Minibinder variants against a bacterial RidA family protein

Target sequence: MKKTNRRTFIRRGAVAAAAVTAAAVPSRAAAQGDKPAKKVHYRNGRKPEKPPLFNGTISYGSLVFIAGVGYHMEGDIKVHTKGVLDQIQQQLESIGSSMEKVLKCNVYLNDLKDYAGMNEMFQGRFGAEPPVRTTIAAAGGIPGNSLVEIDVIATL

Starting binder, 67 residues: MDPDDVLSYTREEFIDVFKEYFDGKEADKAVKRLESMSDEEIKKMKKRLKYAYDNDMFDDYMMSLIQ

Modelled complex:
Amino acid sequence: MKKTNRRTFIRRGAVAAAAVTAAAVPSRAAAQGDKPAKKVHYRNGRKPEKPPLFNGTISYGSLVFIAGVGYHMEGDIKVHTKGVLDQIQQQLESIGSSMEKVLKCNVYLNDLKDYAGMNEMFQGRFGAEPPVRTTIAAAGGIPGNSLVEIDVIATL
Amino acid sequence: MDPDDVLSYTREEFIDVFKEYFDGKEADKAVKRLESMSDEEIKKMKKRLKYAYDNDMFDDYMMSLIQ
């Protein structure tokens, strides 16, 4: 019995040939050809020879997860925030996403005194419809001498 | 790059590392930043790179060089 393309109606015995209806067509495409899966996106397409501690970019269907990005050169909060956001933008664009497609971000500050400076550099970076956001100051700091770390969830 | 030897690398050796890691304009940016660093800044960079490498943060650190 051949499973067929959607003829869009249900009949007794049609399961073998044309059981799929118009109502099932969108869900069939999602279930059959485009079932979402976890996908790791490696830098320059190169998978490491041994598994890393974590990965920087993972997608699930149309959702994209960017691991926390810090900035490890000298600078104040504005330099660090710009550097972090520029790298996130580059990572998103490398897989066909964009800053305008960010749905949520988490901001981790080394010190809450930098909240205003971070906001200054954050403003406008995500287009006219910015993401939902959480901001906290991390006890004990941020790895690698960074003043700010940001992770994002975006859509493709 | 050998993480056990990174503390002894010269500027010239880091130029080679950066050119292997980055391509095109990104390599130029990274090398230009390295060339602008004082010896004290290079010493800090070496320690931070070793920390980053040991903790799977190497890509994160390297990408900072071109931002």

The site on this RidA family protein was made mostly of loops: R43, P52 to F54, V69 to E74, and P143 and G144. A target helix added G83, D86, Q87 and Q90. The starting binder met this surface mainly through helix 5, with further contacts from helices 2, 3 and 4 and from loop residues D56 and Q67. All structures and effects on binding were computed, not measured, with each outcome reflecting how a predicted interface scored. Mutations always refer to the binder, and the parent sequence is the best design at that point.

Design 1. D60L/Y61V scored below the starting sequence. In helix 5, binder D60 had hydrogen bonded to the target's G70 backbone and to H72, while binder Y61 lay against target H72 and M73. The variant could not be placed on the target with confidence. Leucine cannot make those side-chain hydrogen bonds and valine covers less surface than tyrosine, so either change may have contributed. The starting sequence remained the parent.

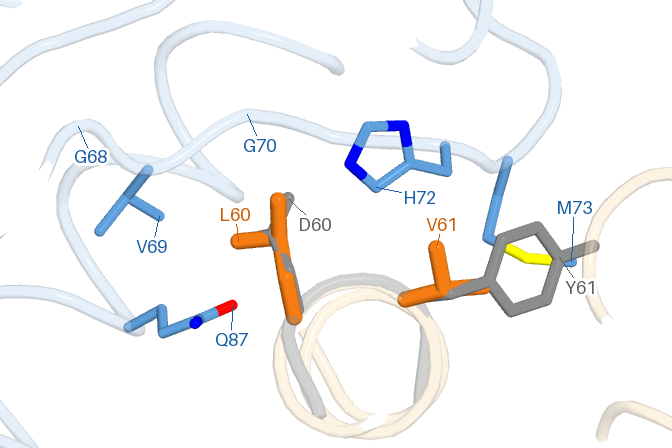
D60L/Y61V laid onto the parent's pose near target G70, H72 and M73, with old side chains in gray, new ones in orange and target residues in blue. Only one of the repeated predictions is pictured each time, with dashes for its possible hydrogen bonds; the text counts only contacts that most of the models share.

Design 2. Y51F was predicted to bind more tightly than the parent sequence. The helix 4 tyrosine had rested on target G144, which phenylalanine only grazed. Elsewhere, binder Q67 gained contact with target Y71, while binder Y21 lost its backbone hydrogen bond to target R43 and binder R33 lost its bond to target Y71. A ring without a hydroxyl may suit the target's proline and glycine better, but the contacts did not clearly explain the gain. Y51F was carried forward.

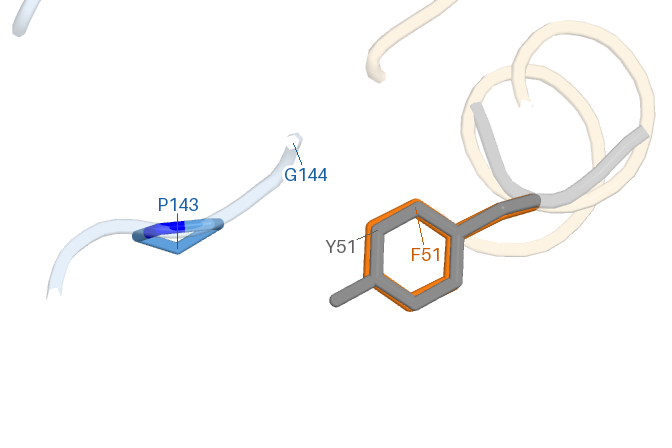
Y51F beside target P143 and G144.

Design 3. Y61R/L65Q was far inferior to the parent sequence by the score. Binder Y61 and L65, a turn apart on helix 5, had both covered target M73, and the tyrosine also met target H72. No reliable pose emerged for the variant. Placing a charge and an amide over a methionine probably spoiled a hydrophobic patch, although the two effects could not be separated. Neither mutation was kept.

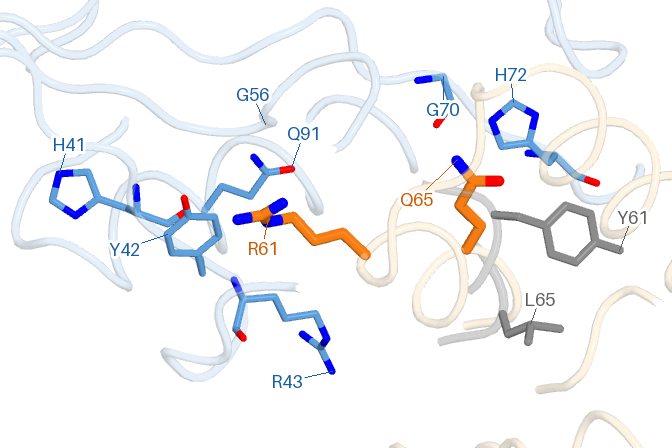
Y61R/L65Q laid onto the parent's pose, with target residues including R43, G70, H72 and Q91.

Design 4. With F22D/R48L, predicted affinity was lower than for the parent sequence. Binder F22, in a loop, had only brushed target R43, whereas binder R48 in helix 4 had formed a salt bridge with target E74 and leaned on target N145. The variant's placement was uncertain. Leucine cannot pair with a carboxylate, and replacing an aromatic ring with aspartate might have disturbed the binder's own packing. Both mutations were dropped.

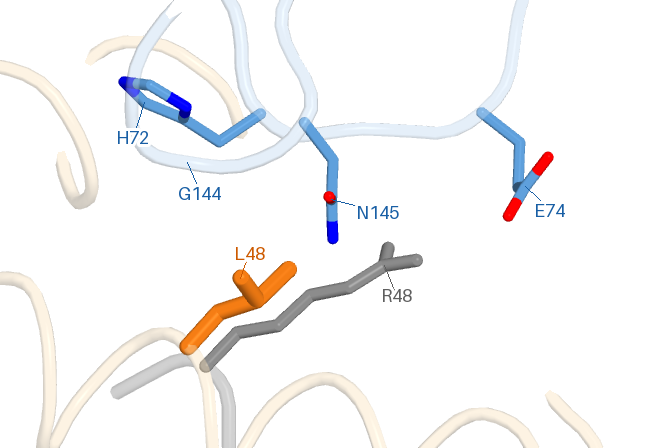
R48L with target H72, E74, G144 and N145.

Design 5. L65A/Q67N scored far above the parent sequence. Binder A65 kept little of the leucine's contact with target M73. At the binder's C-terminus, N67 retained the glutamine's contacts with target G83, D86 and Q90, gave up target Q87, and made a backbone hydrogen bond to target Y71. The pose shifted: binder F51 settled onto target P143 and G144, binder R33 regained its bond to target Y71, and binder D60 lost its bonds to target G70 and H72. Shorter side chains may have let the end of helix 5 seat more favorably, but neither mutation was tested alone. Both entered the parent sequence.

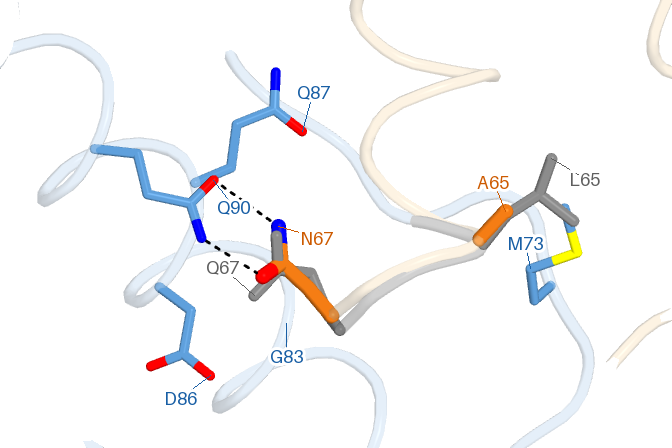
L65A/Q67N, with the old binder laid onto the new pose, near target M73, G83, D86, Q87 and Q90.

Design 6. Y9A/D59L was predicted to bind more weakly than the parent sequence. Binder loop position 9 had no lasting target contact with either side chain. In helix 5, D59 had lain against target R43, while leucine only skimmed target R43, Q87 and Q91. The binder moved, gaining a salt bridge from its E26 to target R43 but losing contacts that included its Y61 with target M73. An acid may be the better neighbor for that arginine, though an effect of Y9A on the fold could not be excluded. The pair was set aside.

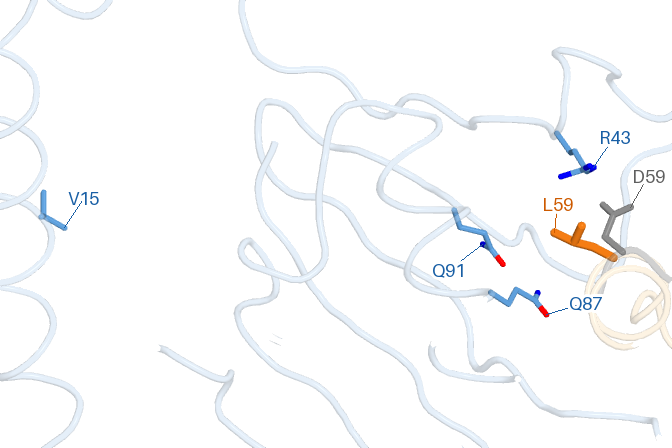
D59L with target V15, R43, Q87 and Q91.

Design 7. V17D scored far below the parent sequence. The helix 2 valine had made no consistent contact with the target. In a shifted pose, aspartate met the target's N-terminal segment, touching R7 and I10 and hydrogen bonding to the backbone of F9 and I10. Meanwhile, binder F51 left target P143 and G144. The valine probably supports the binder's core, where a charge would be costly, and the new contacts away from the site did not compensate. V17 was retained.

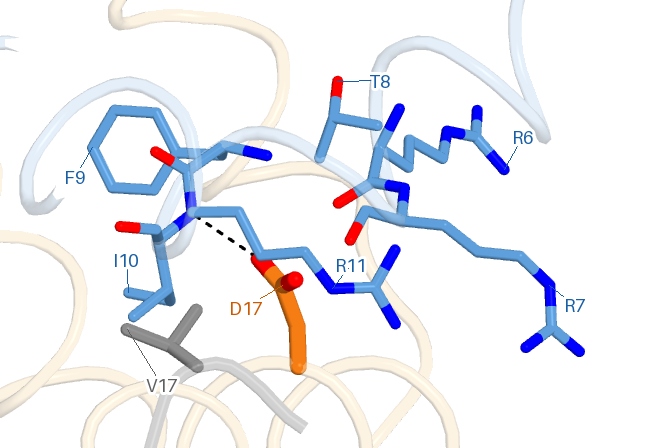
V17D beside target residues R6 to R11.

Design 8. F51E was inferior to the parent sequence by the score. Glutamate hydrogen bonded to target N145 in place of the ring's contact with target P143 and G144. The pose changed, adding salt bridges from binder D23 and E26 to target R46 and R43, respectively, while binder D56 lost contact with target P52. Together with design 2, this suggested that position 51 prefers a nonpolar ring to a more polar side chain. F51 stayed.

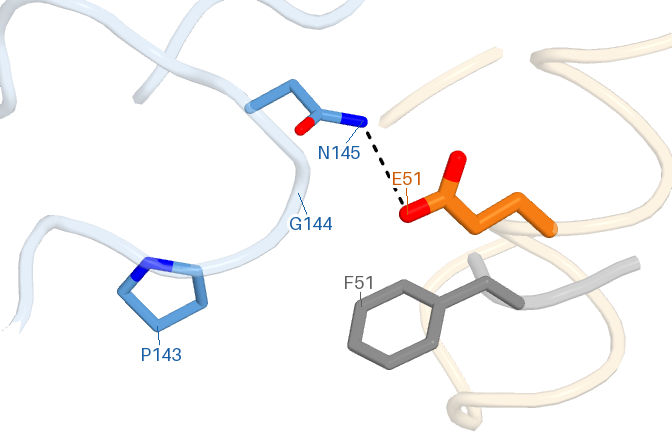
F51E with target P143, G144 and N145.

Design 9. For Y53E/S64Y, predicted affinity was far lower than for the parent sequence. Binder Y53 in helix 4 had touched target F9. Binder S64 in helix 5 had fitted closely against target Y71, H72 and M73, with a backbone hydrogen bond to Y71 and a bond to the H72 backbone. The variant had no dependable pose. Tyrosine was probably too large for the serine's place, although Y53E may have shared the blame. Neither was adopted.

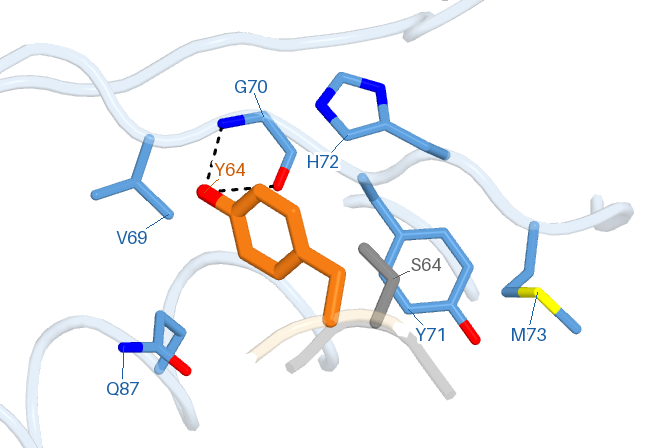
S64Y with target V69 to M73 and Q87.

Design 10. D60N was superior to the parent sequence by the score. In the parent, the helix 5 aspartate hydrogen bonded only to target Q87. Asparagine kept that bond, restored those to the target's G70 backbone and H72, and nestled against target V69, G70 and H72. Binder Y61 lost contact with target M73. An amide can donate as well as accept hydrogen bonds and is easier to bury than a carboxylate, which plausibly suited this stretch of backbone. D60N was carried forward.

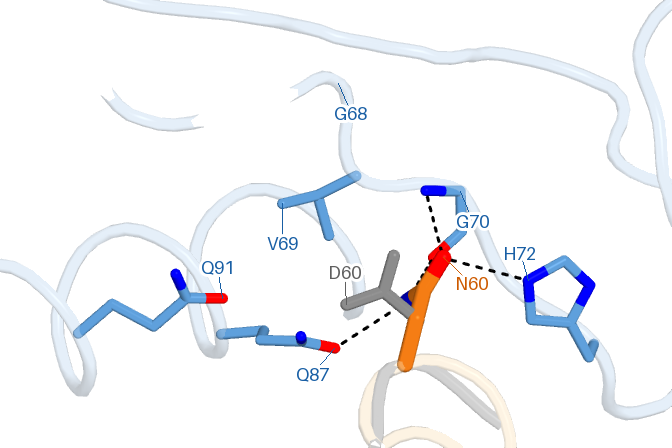
D60N among target V69, G70, H72 and Q87.

Design 11. A65T scored about level with the parent sequence. Threonine, near the end of helix 5, made fuller contact with target M73 than alanine had. That contact brought no evident benefit, suggesting that the position tolerates a small side chain without depending on it for packing. The parent kept A65.

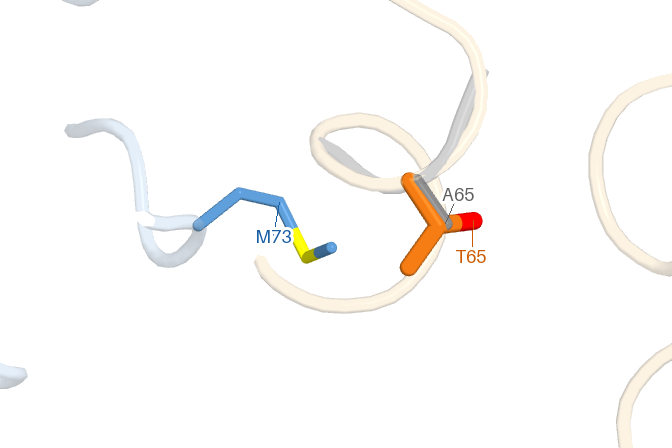
A65T beside target M73.

Design 12. D56L was predicted to bind far more weakly than the parent sequence. From the loop before helix 5, the aspartate had lain against target P52 and L53 and hydrogen bonded to the L53 backbone. Leucine kept only the packing with L53. Binder F51 also lost target P143, and binder D59 lost target R43. Although the target side chains here are hydrophobic, the backbone appeared to need a polar partner, whose bond may also have steadied nearby contacts. D56 was retained.

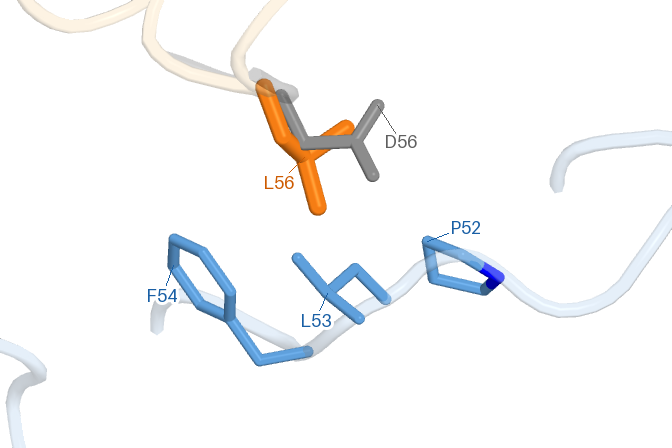
D56L with target P52, L53 and F54.

Design 13. Y9M left predicted affinity about the same as that of the parent sequence. Neither residue at this binder loop position engaged the target consistently, though binder Y61 regained contact with target M73. The result fitted a position outside the interface, and the mutation was not kept.

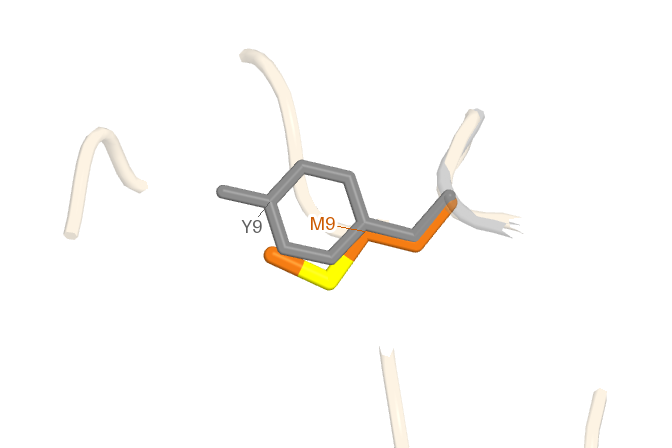
Y9M, with no target residue near enough to draw.

Design 14. R33K was comparable to the parent sequence by the score. Lysine in helix 3 preserved the hydrogen bond to target Y71 but not the arginine's contact with target M73. Binder M1 picked up contacts with target R6 and F9, and binder E13 formed a salt bridge with target R6, without net benefit. Either long, basic donor seemed adequate here. R33 stayed.

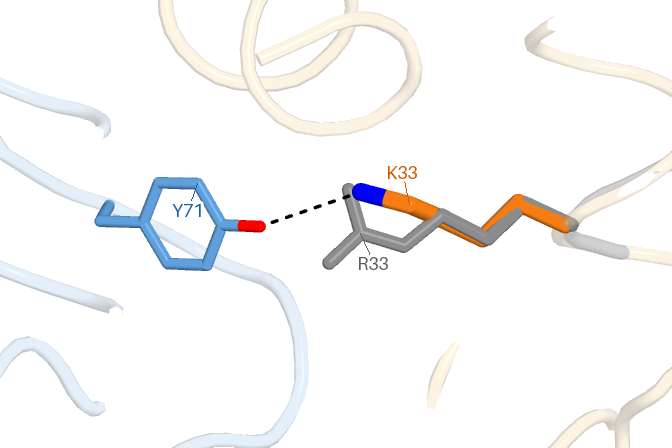
R33K near target Y71, with the old binder laid onto the new pose.

Design 15. D23F scored about the same as the parent sequence. This binder loop position held no stable target contact before or after, which probably explains why exchanging an acid for an aromatic ring mattered so little. The parent was unchanged.

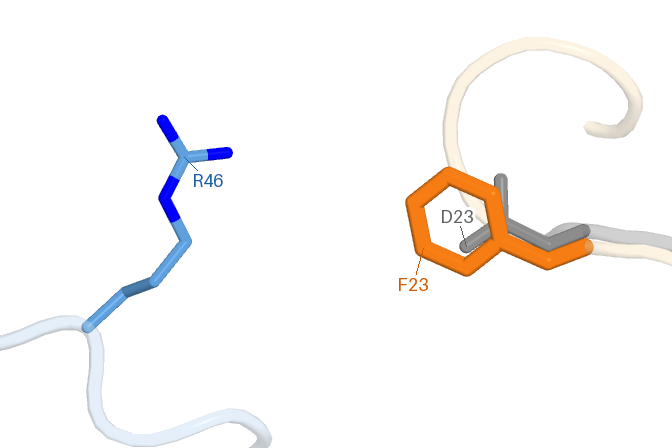
D23F with target R46.

Design 16. N60L/A65Q was far inferior to the parent sequence by the score. Binder N60 had hydrogen bonded to target G70, H72 and Q87, while binder A65 had scarcely reached target M73. The variant could not be positioned reliably. As in design 1, leucine removed the polar group at position 60, and as in design 3, glutamine occupied position 65. Each had appeared only in pairs that scored lower, so both were suspect and neither was isolated. Both were dropped.

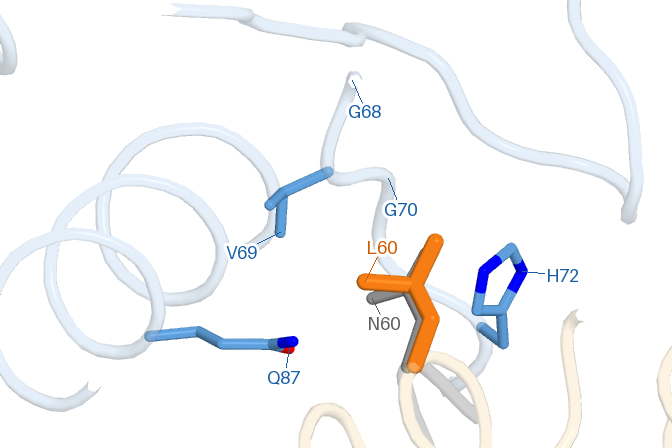
N60L laid onto the parent's pose near target V69, G70, H72 and Q87.

Design 17. R48K was predicted to bind about as tightly as the parent sequence. The helix 4 arginine had made a salt bridge with target E74 and a hydrogen bond to target N145. In a shifted pose, lysine made only glancing contact with target H72, E74 and G144. The arginine's bonds therefore seemed dispensable, perhaps because they were exposed to water. The mutation was not adopted from this design.

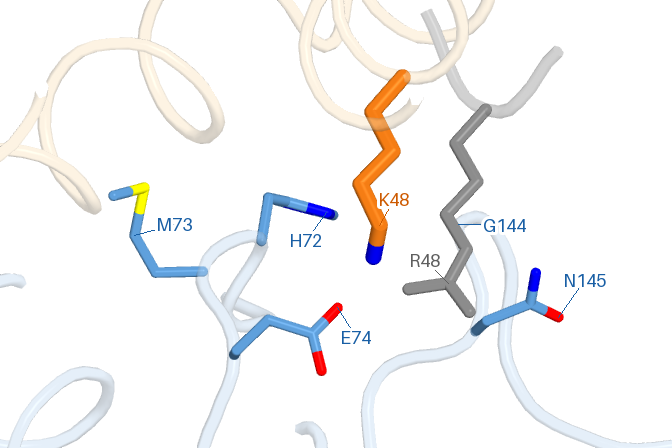
R48K with target H72, E74, G144 and N145.

Design 18. M45Q/R48K scored above the parent sequence. In helix 4, glutamine kept the methionine's contact with target M73 and added a hydrogen bond to the target's H72 backbone, while binder K48 again made little contact. Binder K44 gained a salt bridge with target E74, although binder E41 also brought a like charge close to it. Binder Y61 returned to target M73, and binder N60 lost its packing with target H72 but kept the hydrogen bond. Since R48K alone had been neutral, the gain probably came from Q45, at least alongside K48. Both mutations were kept.

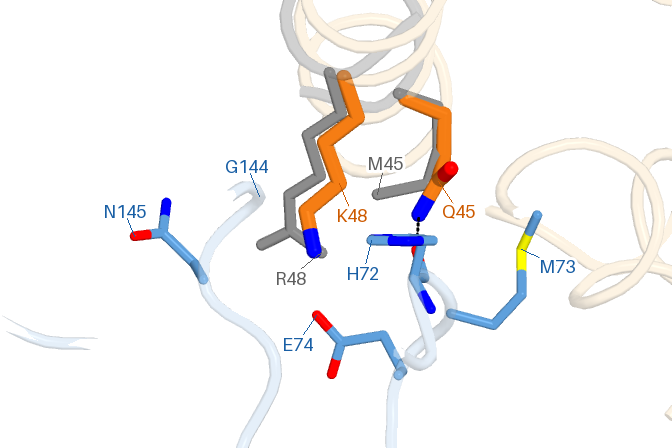
M45Q/R48K with target H72, M73, E74, G144 and N145.

Design 18 was the best of the series and scored far above the start. It carried M45Q/R48K/Y51F/D60N/L65A/Q67N, and its interface was predicted with confidence.

Final sequence: MDPDDVLSYTREEFIDVFKEYFDGKEADKAVKRLESMSDEEIKKQKKKLKFAYDNDMFDNYMMSAIN

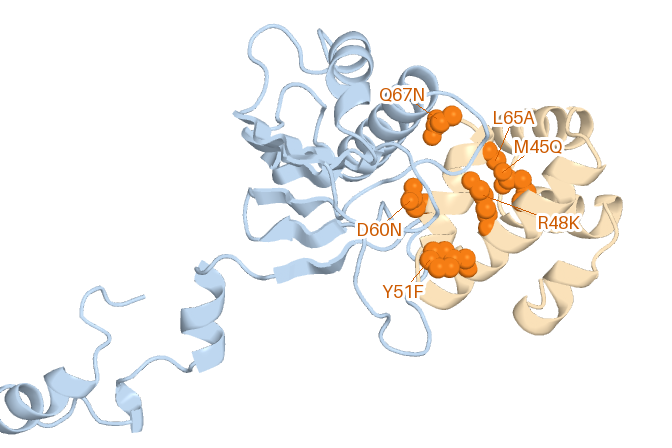
The whole final complex, with the target in pale blue, the binder in pale orange and side chains that differ from the start as orange spheres.

Against this target, the predictions favored a binder that offers compact polar groups to loop backbones. Binder D56 bonded to target L53, binder N60 to target G70, and binder S64 and Q45 to target H72. At position 60, an amide was preferred to an acid. The predictions also favored a nonpolar ring at binder position 51 over target P143 and G144, and a small residue at 65 together with N67, which reached target Y71, D86 and Q90. Binder Y61 covered target H72 and M73, though its contribution was never tested alone. Arginine and lysine served about equally at binder positions 33 and 48, and positions 9 and 23 tolerated the single changes tried.

The predictions disfavored leucine at binder position 56 and an acid at 17 or 51. On the less direct evidence of paired mutations, they also argued against leucine at 48, 59 or 60, a bulky ring at 64, glutamine at 65, and removal of the aromatic side chain at 61. New salt bridges at the rim and contacts with the target's N-terminal segment did not make up for losses at the main site.